The target is a bacterial ammonia monooxygenase.

Target sequence: MQENNESPSVIEDGAWLSFACPHCHVWVTVHRPEVNCGIFRHGVFRETGQPVPPHASQPDCEQWHATDQIWGCGKPFRLSRGAGGVDDGFRVDICDYI

Starting nanobody, numbered sequentially along the chain: QVQLVESGGGLVQAGGSLRLSCAASGFPFSLNQMYWYRQAPGKEREWVAAINDDGSSTEYADSVKGRFTISRDNAKNTVYLQMNSLKPEDTAVYYCYVILSSGYWGQGTQVTVSA

Structure prediction before any mutation:
Amino acid sequence: MQENNESPSVIEDGAWLSFACPHCHVWVTVHRPEVNCGIFRHGVFRETGQPVPPHASQPDCEQWHATDQIWGCGKPFRLSRGAGGVDDGFRVDICDYI
Amino acid sequence: QVQLVESGGGLVQAGGSLRLSCAASGFPFSLNQMYWYRQAPGKEREWVAAINDDGSSTEYADSVKGRFTISRDNAKNTVYLQMNSLKPEDTAVYYCYVILSSGYWGQGTQVTVSA
């Protein structure tokens, strides 16, 4: 049971969270969510600079990635604070397309 | 607040050189790739160069390879674009760019290359 005893995978620097994408390991920097948890898709559209919507469907994300429309793998992750709240910092986890 | 401030643009004759700077703040600069783009009058914004977080990897658009060099100084939170052998077609507003949760642009700096 080797889980939360390892070093946190998320670096917090002011309003920014940086970590390796749990799916593709590419380094990611996102703005800290206003609540303690946040749903994301790993992607920013190349043409517009806009993020992939956090609840975008799996078929859409897969198509955007496969046709090279986004920087990122298109897969979902969730950022949340640990059980101790602000004092525990953030963690990143793979989540479903929700 | 993410802030990218370009400088170093100006008027230069063909064959000349300029060095652009982009001072960055409000995000973890040393952890992120940086990009230069440019936009000529009446044209779409086009990619020019990219540099990874520690400066060990760079990429260039074919139109500028061998003439432009991107570099960075993480201690100064600054990315640079050295532009040599300038041509009139290099005339554009040059923008610094970073991809975080969204794409963020600087205000741009004008480069004008006269014949």
């Amino acid at each position: 049971m080797q889980e939360n005893n390892e070093s946190p995978s998320v670096i917090e620097d002011g309003a920014w969270l940086s970590f390796a994408c749990p799916h593709c390991h590419v380094w990611v920097t996102v703005h800290r969510p206003e609540v303690n948890c946040g749903i994301f898709r790993h992607g920013v559209f190349r043409e517009t600079g806009q993020p992939v919507p956090p609840h975008a469907s799996q078929p859409d994300c897969e198509q955007w990635h496969a046709t090279d429309q986004i920087w990122g793998c298109g897969k979902p992750f969730r950022l949340s604070r640990g059980a101790g709240g602000v004092d525990d910092g953030f963690r990143v986890d793979i989540c479903d397309y929700i | 607040q993410v802030q990218l401030v370009e400088s170093g643009g100006g008027l230069v004759q063909a064959g000349g050189s300029l060095r652009l700077s982009c001072a960055a703040s409000g995000f973890p600069f040393s952890l992120n790739q940086m990009y230069w783009y440019r936009q000529a009058p009446g044209k779409e914004r086009e990619w020019v160069a990219a540099i990874n977080d520690d400066g060990s990897s760079t990429e260039y658009a074919d139109s500028v390879k061998g003439r432009f060099t991107i570099s960075r100084d993480n201690a100064k939170n600054t990315v640079y674009l050295q532009m040599n052998s300038l041509k009139p077609e290099d005339t554009a507003v040059y923008y610094c760019y970073v991809i975080l949760s969204s794409g963020y642009w600087g205000q741009g700096t004008q480069v004008t290359v006269s014949a």

The structures and binding effects described here all come from computation, so they are plausible estimates rather than measurements.

The first design carries Asp53Asn in the binder's CDR2, and its predicted affinity exceeds that of the starting nanobody. Asp53 has no steady contact with the target, while Asn53 just brushes the target's Trp27. Elsewhere, the binder's framework Trp47 comes to rest on the target's Trp71. A neutral amide may be easier to place beside an indole than a carboxylate, which is costly to strip of water. This design becomes the reference.

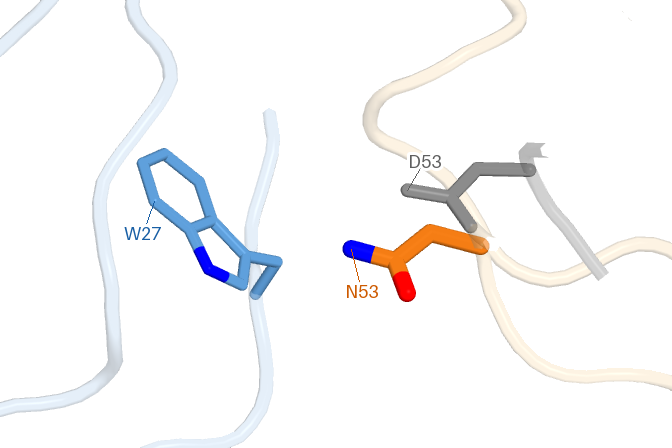
Asp53Asn beside the target's Trp27, with the old side chain in gray, the new one in orange and target residues in blue. In every panel, a dashed line is a polar contact in that particular model; the text counts only contacts that most of the models share.

With Ser101Gly in CDR3, the modelled interface becomes much stronger. Ser101 makes a main-chain hydrogen bond with the backbone of the target's Thr29 and leans on its Val30. Glycine keeps the bond and gives up the Val30 contact. Since less contact does better, I suspect glycine lets the loop meet this target strand with less crowding or strain. The reference now carries both Asn53 and Gly101.

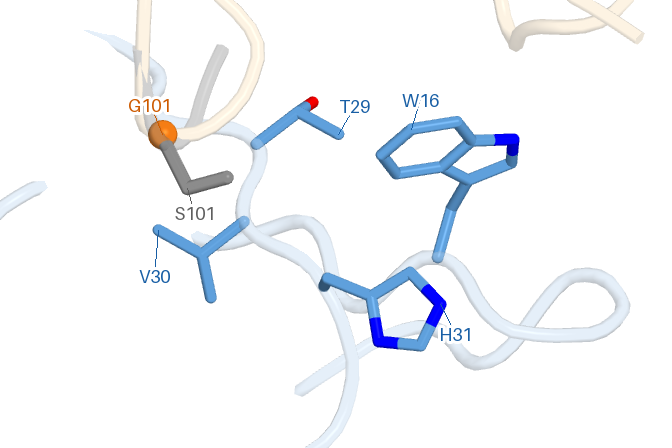
Ser101Gly with the target's Trp16, Thr29, Val30 and His31.

Once Ser102Asp is introduced next door, the binder is predicted to hold the target far more loosely. Both side chains only graze the target's Gly49 and Pro51, and the binder's Tyr104 even gains a contact with the target's Trp16. The contacts do not explain the loss, though a negative charge may be unwelcome here. Ser102 stays.

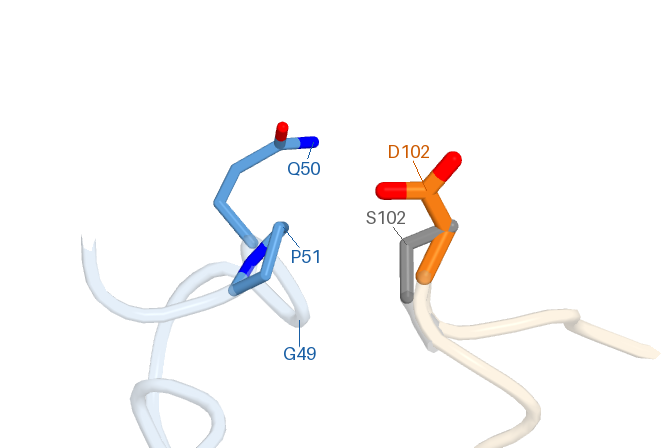
Ser102Asp near the target's Gly49, Gln50 and Pro51.

If Phe27Val were made in CDR1, binding would probably be severely compromised. The binder's Phe27 lies against the target's Trp16, whereas the shorter valine finds no steady partner. Tyr104 again picks up Trp16, evidently without compensating. The ring may matter both for that contact and for supporting CDR1, and the reference keeps it.

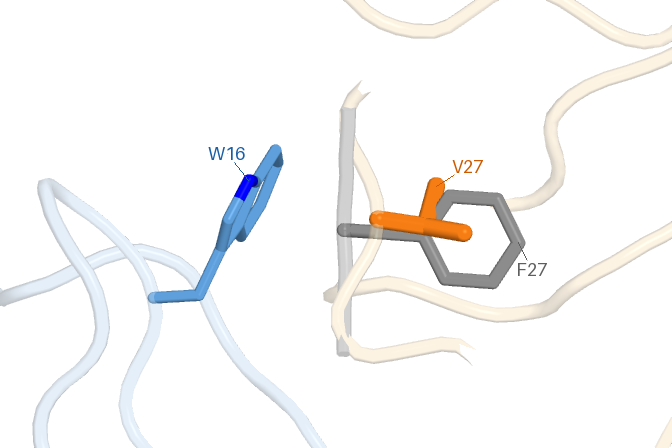
Phe27Val beside the target's Trp16.

With Leu100Tyr in CDR3, the computed affinity falls sharply. Leu100 sits against both Trp16 and Thr29 of the target, but the tyrosine design has no reliable pose, so I cannot describe its contacts. A long, rigid phenol may simply not fit where the leucine does. Leucine is retained.

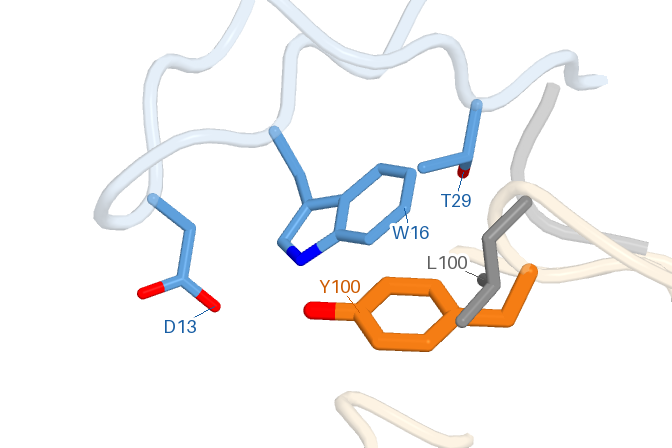
Leu100Tyr with the target's Asp13, Trp16 and Thr29.

The next replacement, Gly101Arg, greatly impairs predicted binding. Arginine preserves the backbone bond to the target's Thr29, lies against its Val30 and Glu34, and hydrogen-bonds to the Glu34 main chain. As with serine, extra contact accompanies a poorer result, which suggests that glycine's small size or backbone freedom is worth more. Gly101 remains.

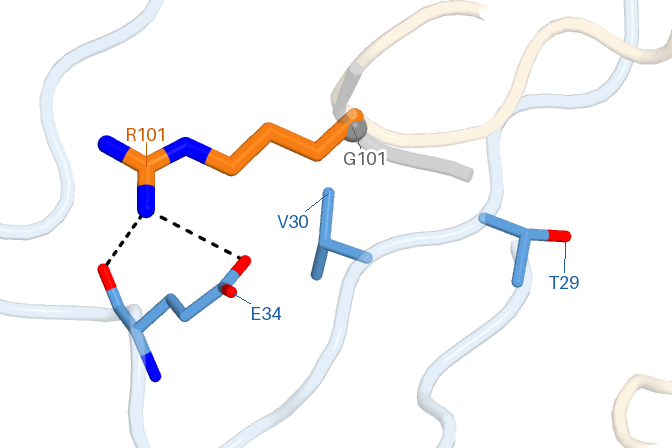
Gly101Arg with the target's Thr29, Val30 and Glu34.

The predicted affinity conferred by Phe27Arg trails that of the reference by a wide margin. Arginine trades the contact with the target's Trp16 for a salt bridge to its Asp13. The binder's Val2, Gly26 and Pro28 all lose hold of Trp16 too. One probably exposed ion pair seems poor payment for that cluster, and the result again suggests that the phenylalanine helps organize the loop. It is kept.

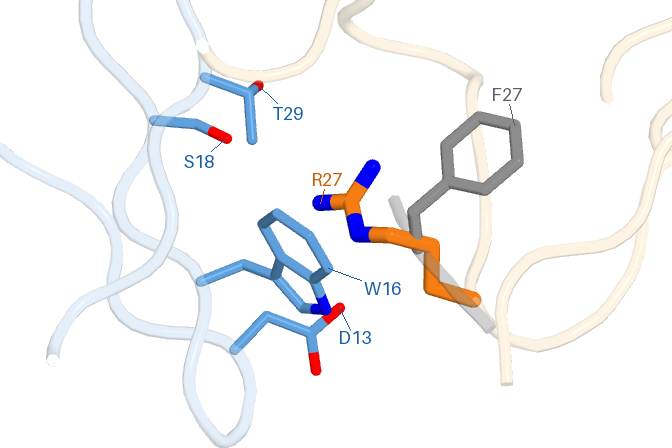
Phe27Arg with the target's Asp13, Trp16, Ser18 and Thr29.

According to the model, Pro28Ile in CDR1 strengthens the interface. Pro28 rests on the target's Trp16 and Thr29, while Ile28 lies against its Asp13 and hydrogen-bonds to it through the main chain. Unlike proline, isoleucine has a backbone NH to offer. The binder's Leu31 gains the target's Ile11 and Ser18, and Asn53 settles onto the target's Trp27, although Gly26 and Phe27 let go of Trp16. I read this as a favorable reseating of CDR1, which also shows that direct contact from Phe27 to Trp16 is dispensable in this arrangement. Ile28 joins Asn53 and Gly101 in the reference.

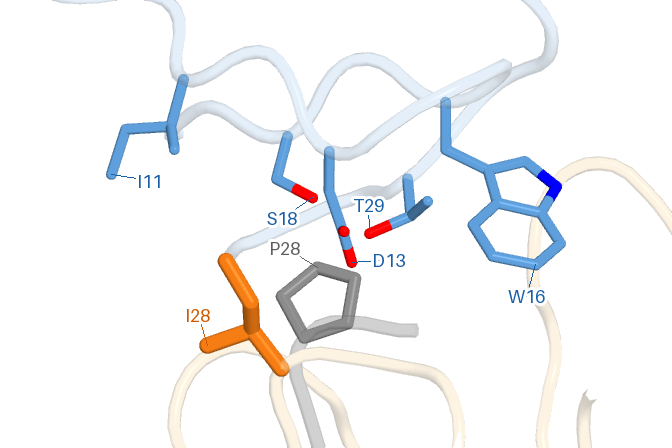
Pro28Ile with the target's Ile11, Asp13, Trp16, Ser18 and Thr29.

Given Ile99Phe in CDR3, the binder is expected to bind far more weakly. Ile99 spans the target's Val44 and Trp71, whereas phenylalanine keeps Val44 and swaps Trp71 for Pro51. New contacts appear, including a salt bridge from the binder's Glu59 to the target's Arg46. However, the hydrogen bonds from the binder's Tyr37 to Trp71 and from its Gly103 to the target's Gly49 both break, and Leu31 leaves the target's Ser18. The ring apparently disturbs a close fit, and Ile99 stays.

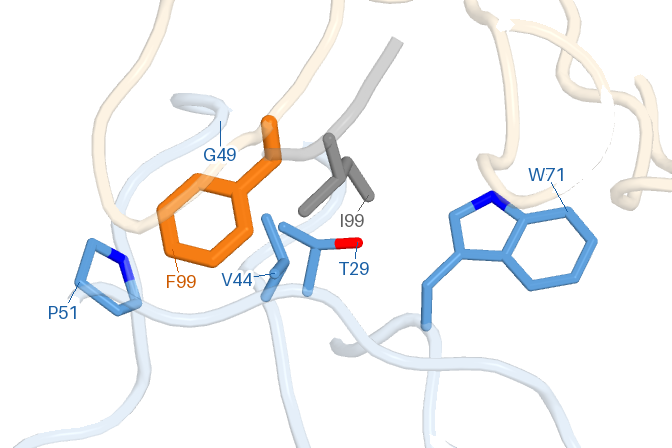
Ile99Phe with the target's Val44, Gly49, Pro51 and Trp71.

If Ser102Asp were made in the current reference, which includes Ile28, binding would probably suffer badly. Serine lightly touches the target's His31, Gly49 and Pro51, and aspartate grazes only His31. This time the pose shifts, with the binder's Asn53 leaving the target's Trp27, Ile99 leaving Trp71, and Gly103 losing its backbone bond to Gly49. Two losses in different backgrounds strengthen the case against a carboxylate here, so serine is kept.

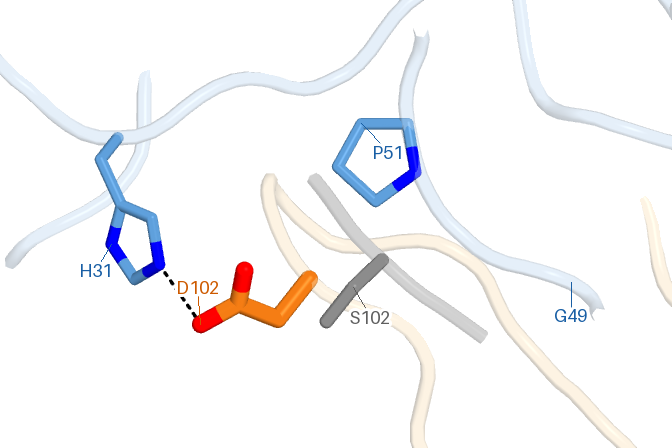
Ser102Asp near the target's His31, Gly49 and Pro51.

With Gly103Ile in CDR3, predicted affinity drops steeply. Gly103 pairs backbone to backbone with the target's Gly49. Isoleucine merely presses against that residue, and the binder's Ile99 slips off the target's Trp71. A branched side chain probably prevents the close approach that the two main chains need. The reference retains Gly103.

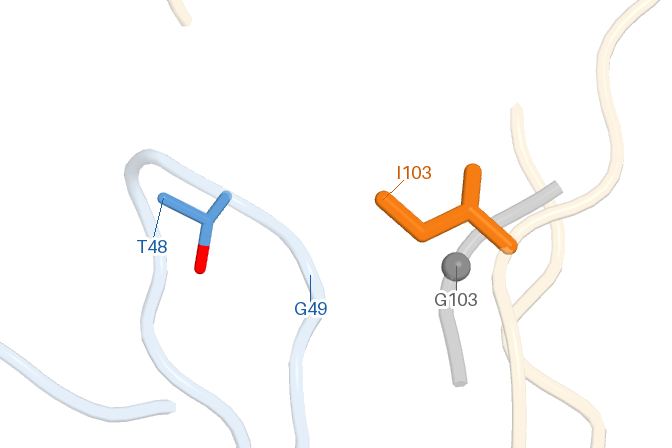
Gly103Ile beside the target's Thr48 and Gly49.

Tyr35Leu, at the end of CDR1, substantially weakens computed binding. Both residues touch the target's Trp71, so the contacts alone do not account for the difference. A flat aromatic ring presumably covers the indole better than leucine can. Tyr35 stays.

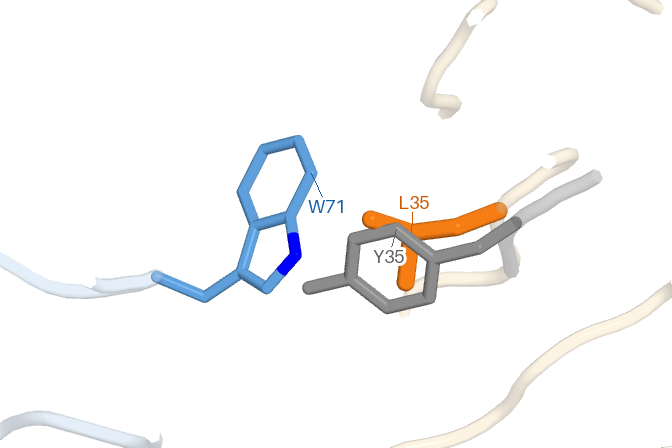
Tyr35Leu against the target's Trp71.

The predicted affinity conferred by Tyr35Phe roughly equals that of the reference. Phenylalanine meets the target's Trp71 as tyrosine does. Taken with the leucine result, this suggests that the ring does the work and the hydroxyl adds little. With nothing gained, the reference keeps tyrosine.

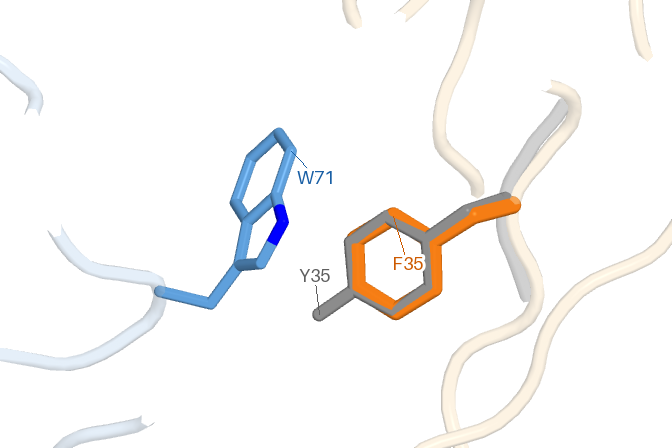
Tyr35Phe against the target's Trp71.

The model has Ile99Met weakening the interface, though less than phenylalanine does. Methionine retains the target's Val44 but reaches its Gln50 and Pro51 instead of Trp71, while the binder's Phe27 regains the target's Trp16. Both replacements at this position give up Trp71, so isoleucine's compact, branched shape appears to matter beyond its hydrophobicity. It remains in place.

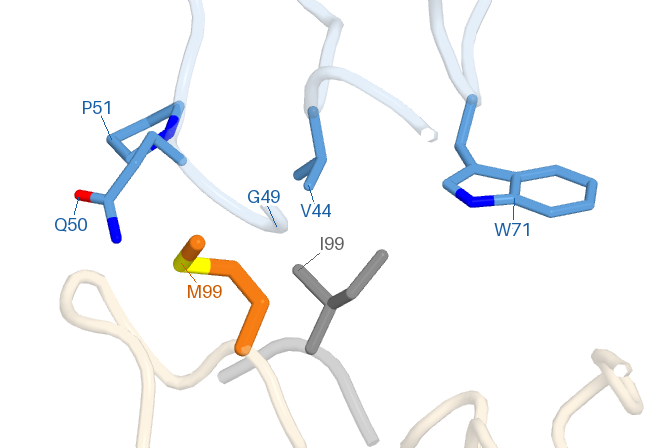
Ile99Met with the target's Val44, Gly49, Gln50, Pro51 and Trp71.

Once Tyr104Gly is made in CDR3, the binder is predicted to grip the target much less tightly. Tyr104 lies on the target's Trp16, and glycine makes no steady contact. The binder's Val2 also loses Trp16, and the backbone bonds from Leu100 to Trp16 and from Gly101 to the target's Thr29 disappear. The tyrosine seems to brace the loop as well as cover the tryptophan, and it is retained.

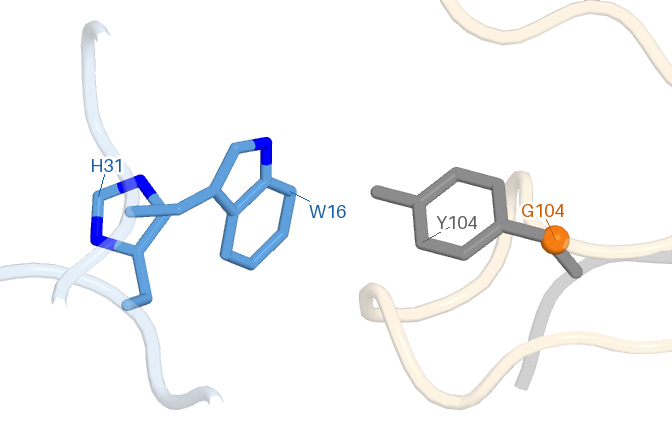
Tyr104Gly with the target's Trp16 and His31.

If Ser102Lys were made, binding would probably be about the same. Lysine skims the target's Gly49 and Pro51, dropping only serine's faint contact with His31. Since a long cation is tolerated, the trouble with aspartate is more likely its negative charge than its size. Ser102 stays in the reference.

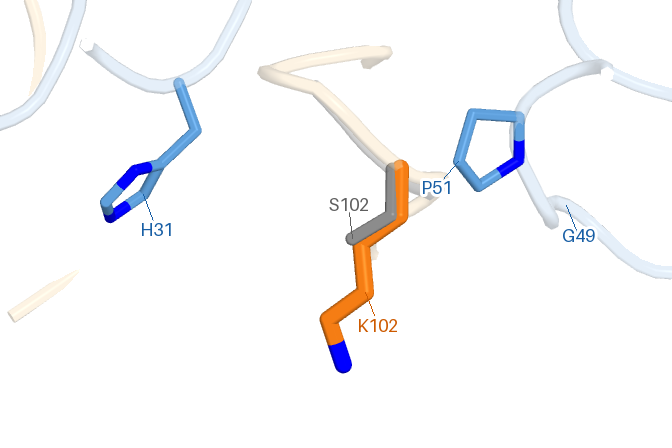
Ser102Lys near the target's His31, Gly49 and Pro51.

With Gly101Ile, the modelled affinity falls a long way. The backbone bond to the target's Thr29 survives, but over in CDR1, Ile28 loses its bond to the target's Asp13 and Leu31 leaves its Ile11 and Ser18. Bulk here may nudge the binder enough to unseat the other loop. Serine, arginine and isoleucine all fare much worse than glycine, which is kept.

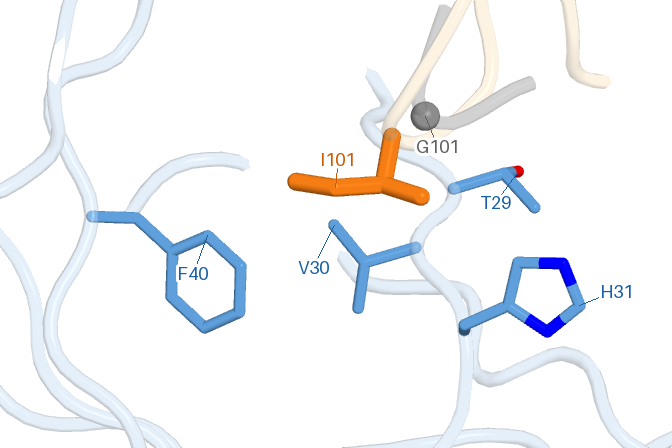
Gly101Ile with the target's Thr29, Val30, His31 and Phe40.

The best design overall carries Asp53Asn, Ser101Gly and Pro28Ile. It is predicted to bind far better than the starting nanobody, with a confidently modelled interface.

Final sequence: QVQLVESGGGLVQAGGSLRLSCAASGFIFSLNQMYWYRQAPGKEREWVAAINNDGSSTEYADSVKGRFTISRDNAKNTVYLQMNSLKPEDTAVYYCYVILGSGYWGQGTQVTVSA

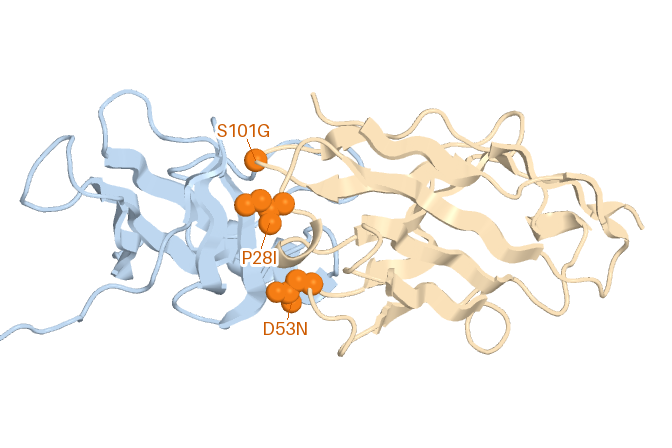
The final complex, with the target in pale blue, the binder in pale orange and the side chains that differ from the start as orange spheres.

For this target, the predictions favor a binder that covers exposed tryptophans and brings CDR3 close enough for main-chain pairing. The target's Trp16 is met by the binder's Val2, Leu100 and Tyr104, with leucine preferred to tyrosine at 100 and the ring worth keeping at 104. The target's Trp71 favors an aromatic residue at binder position 35, either tyrosine or phenylalanine, and a compact isoleucine at 99, alongside Tyr37, Trp47 and Ala50. Glycines at 101 and 103 suit the backbone bonds to the target's Thr29 and Gly49.

In CDR1, the predictions favor keeping Phe27 and placing isoleucine at 28, where it meets the target's Asp13 while Leu31 reaches its Ile11, Ser18 and Trp27. Neutral asparagine is preferred to aspartate at 53, and position 102 accepts serine or lysine. They argue against aspartate at 102, side chains at the two CDR3 glycines, longer residues at 99 and 100, and trading an aromatic ring for a small side chain or a salt bridge.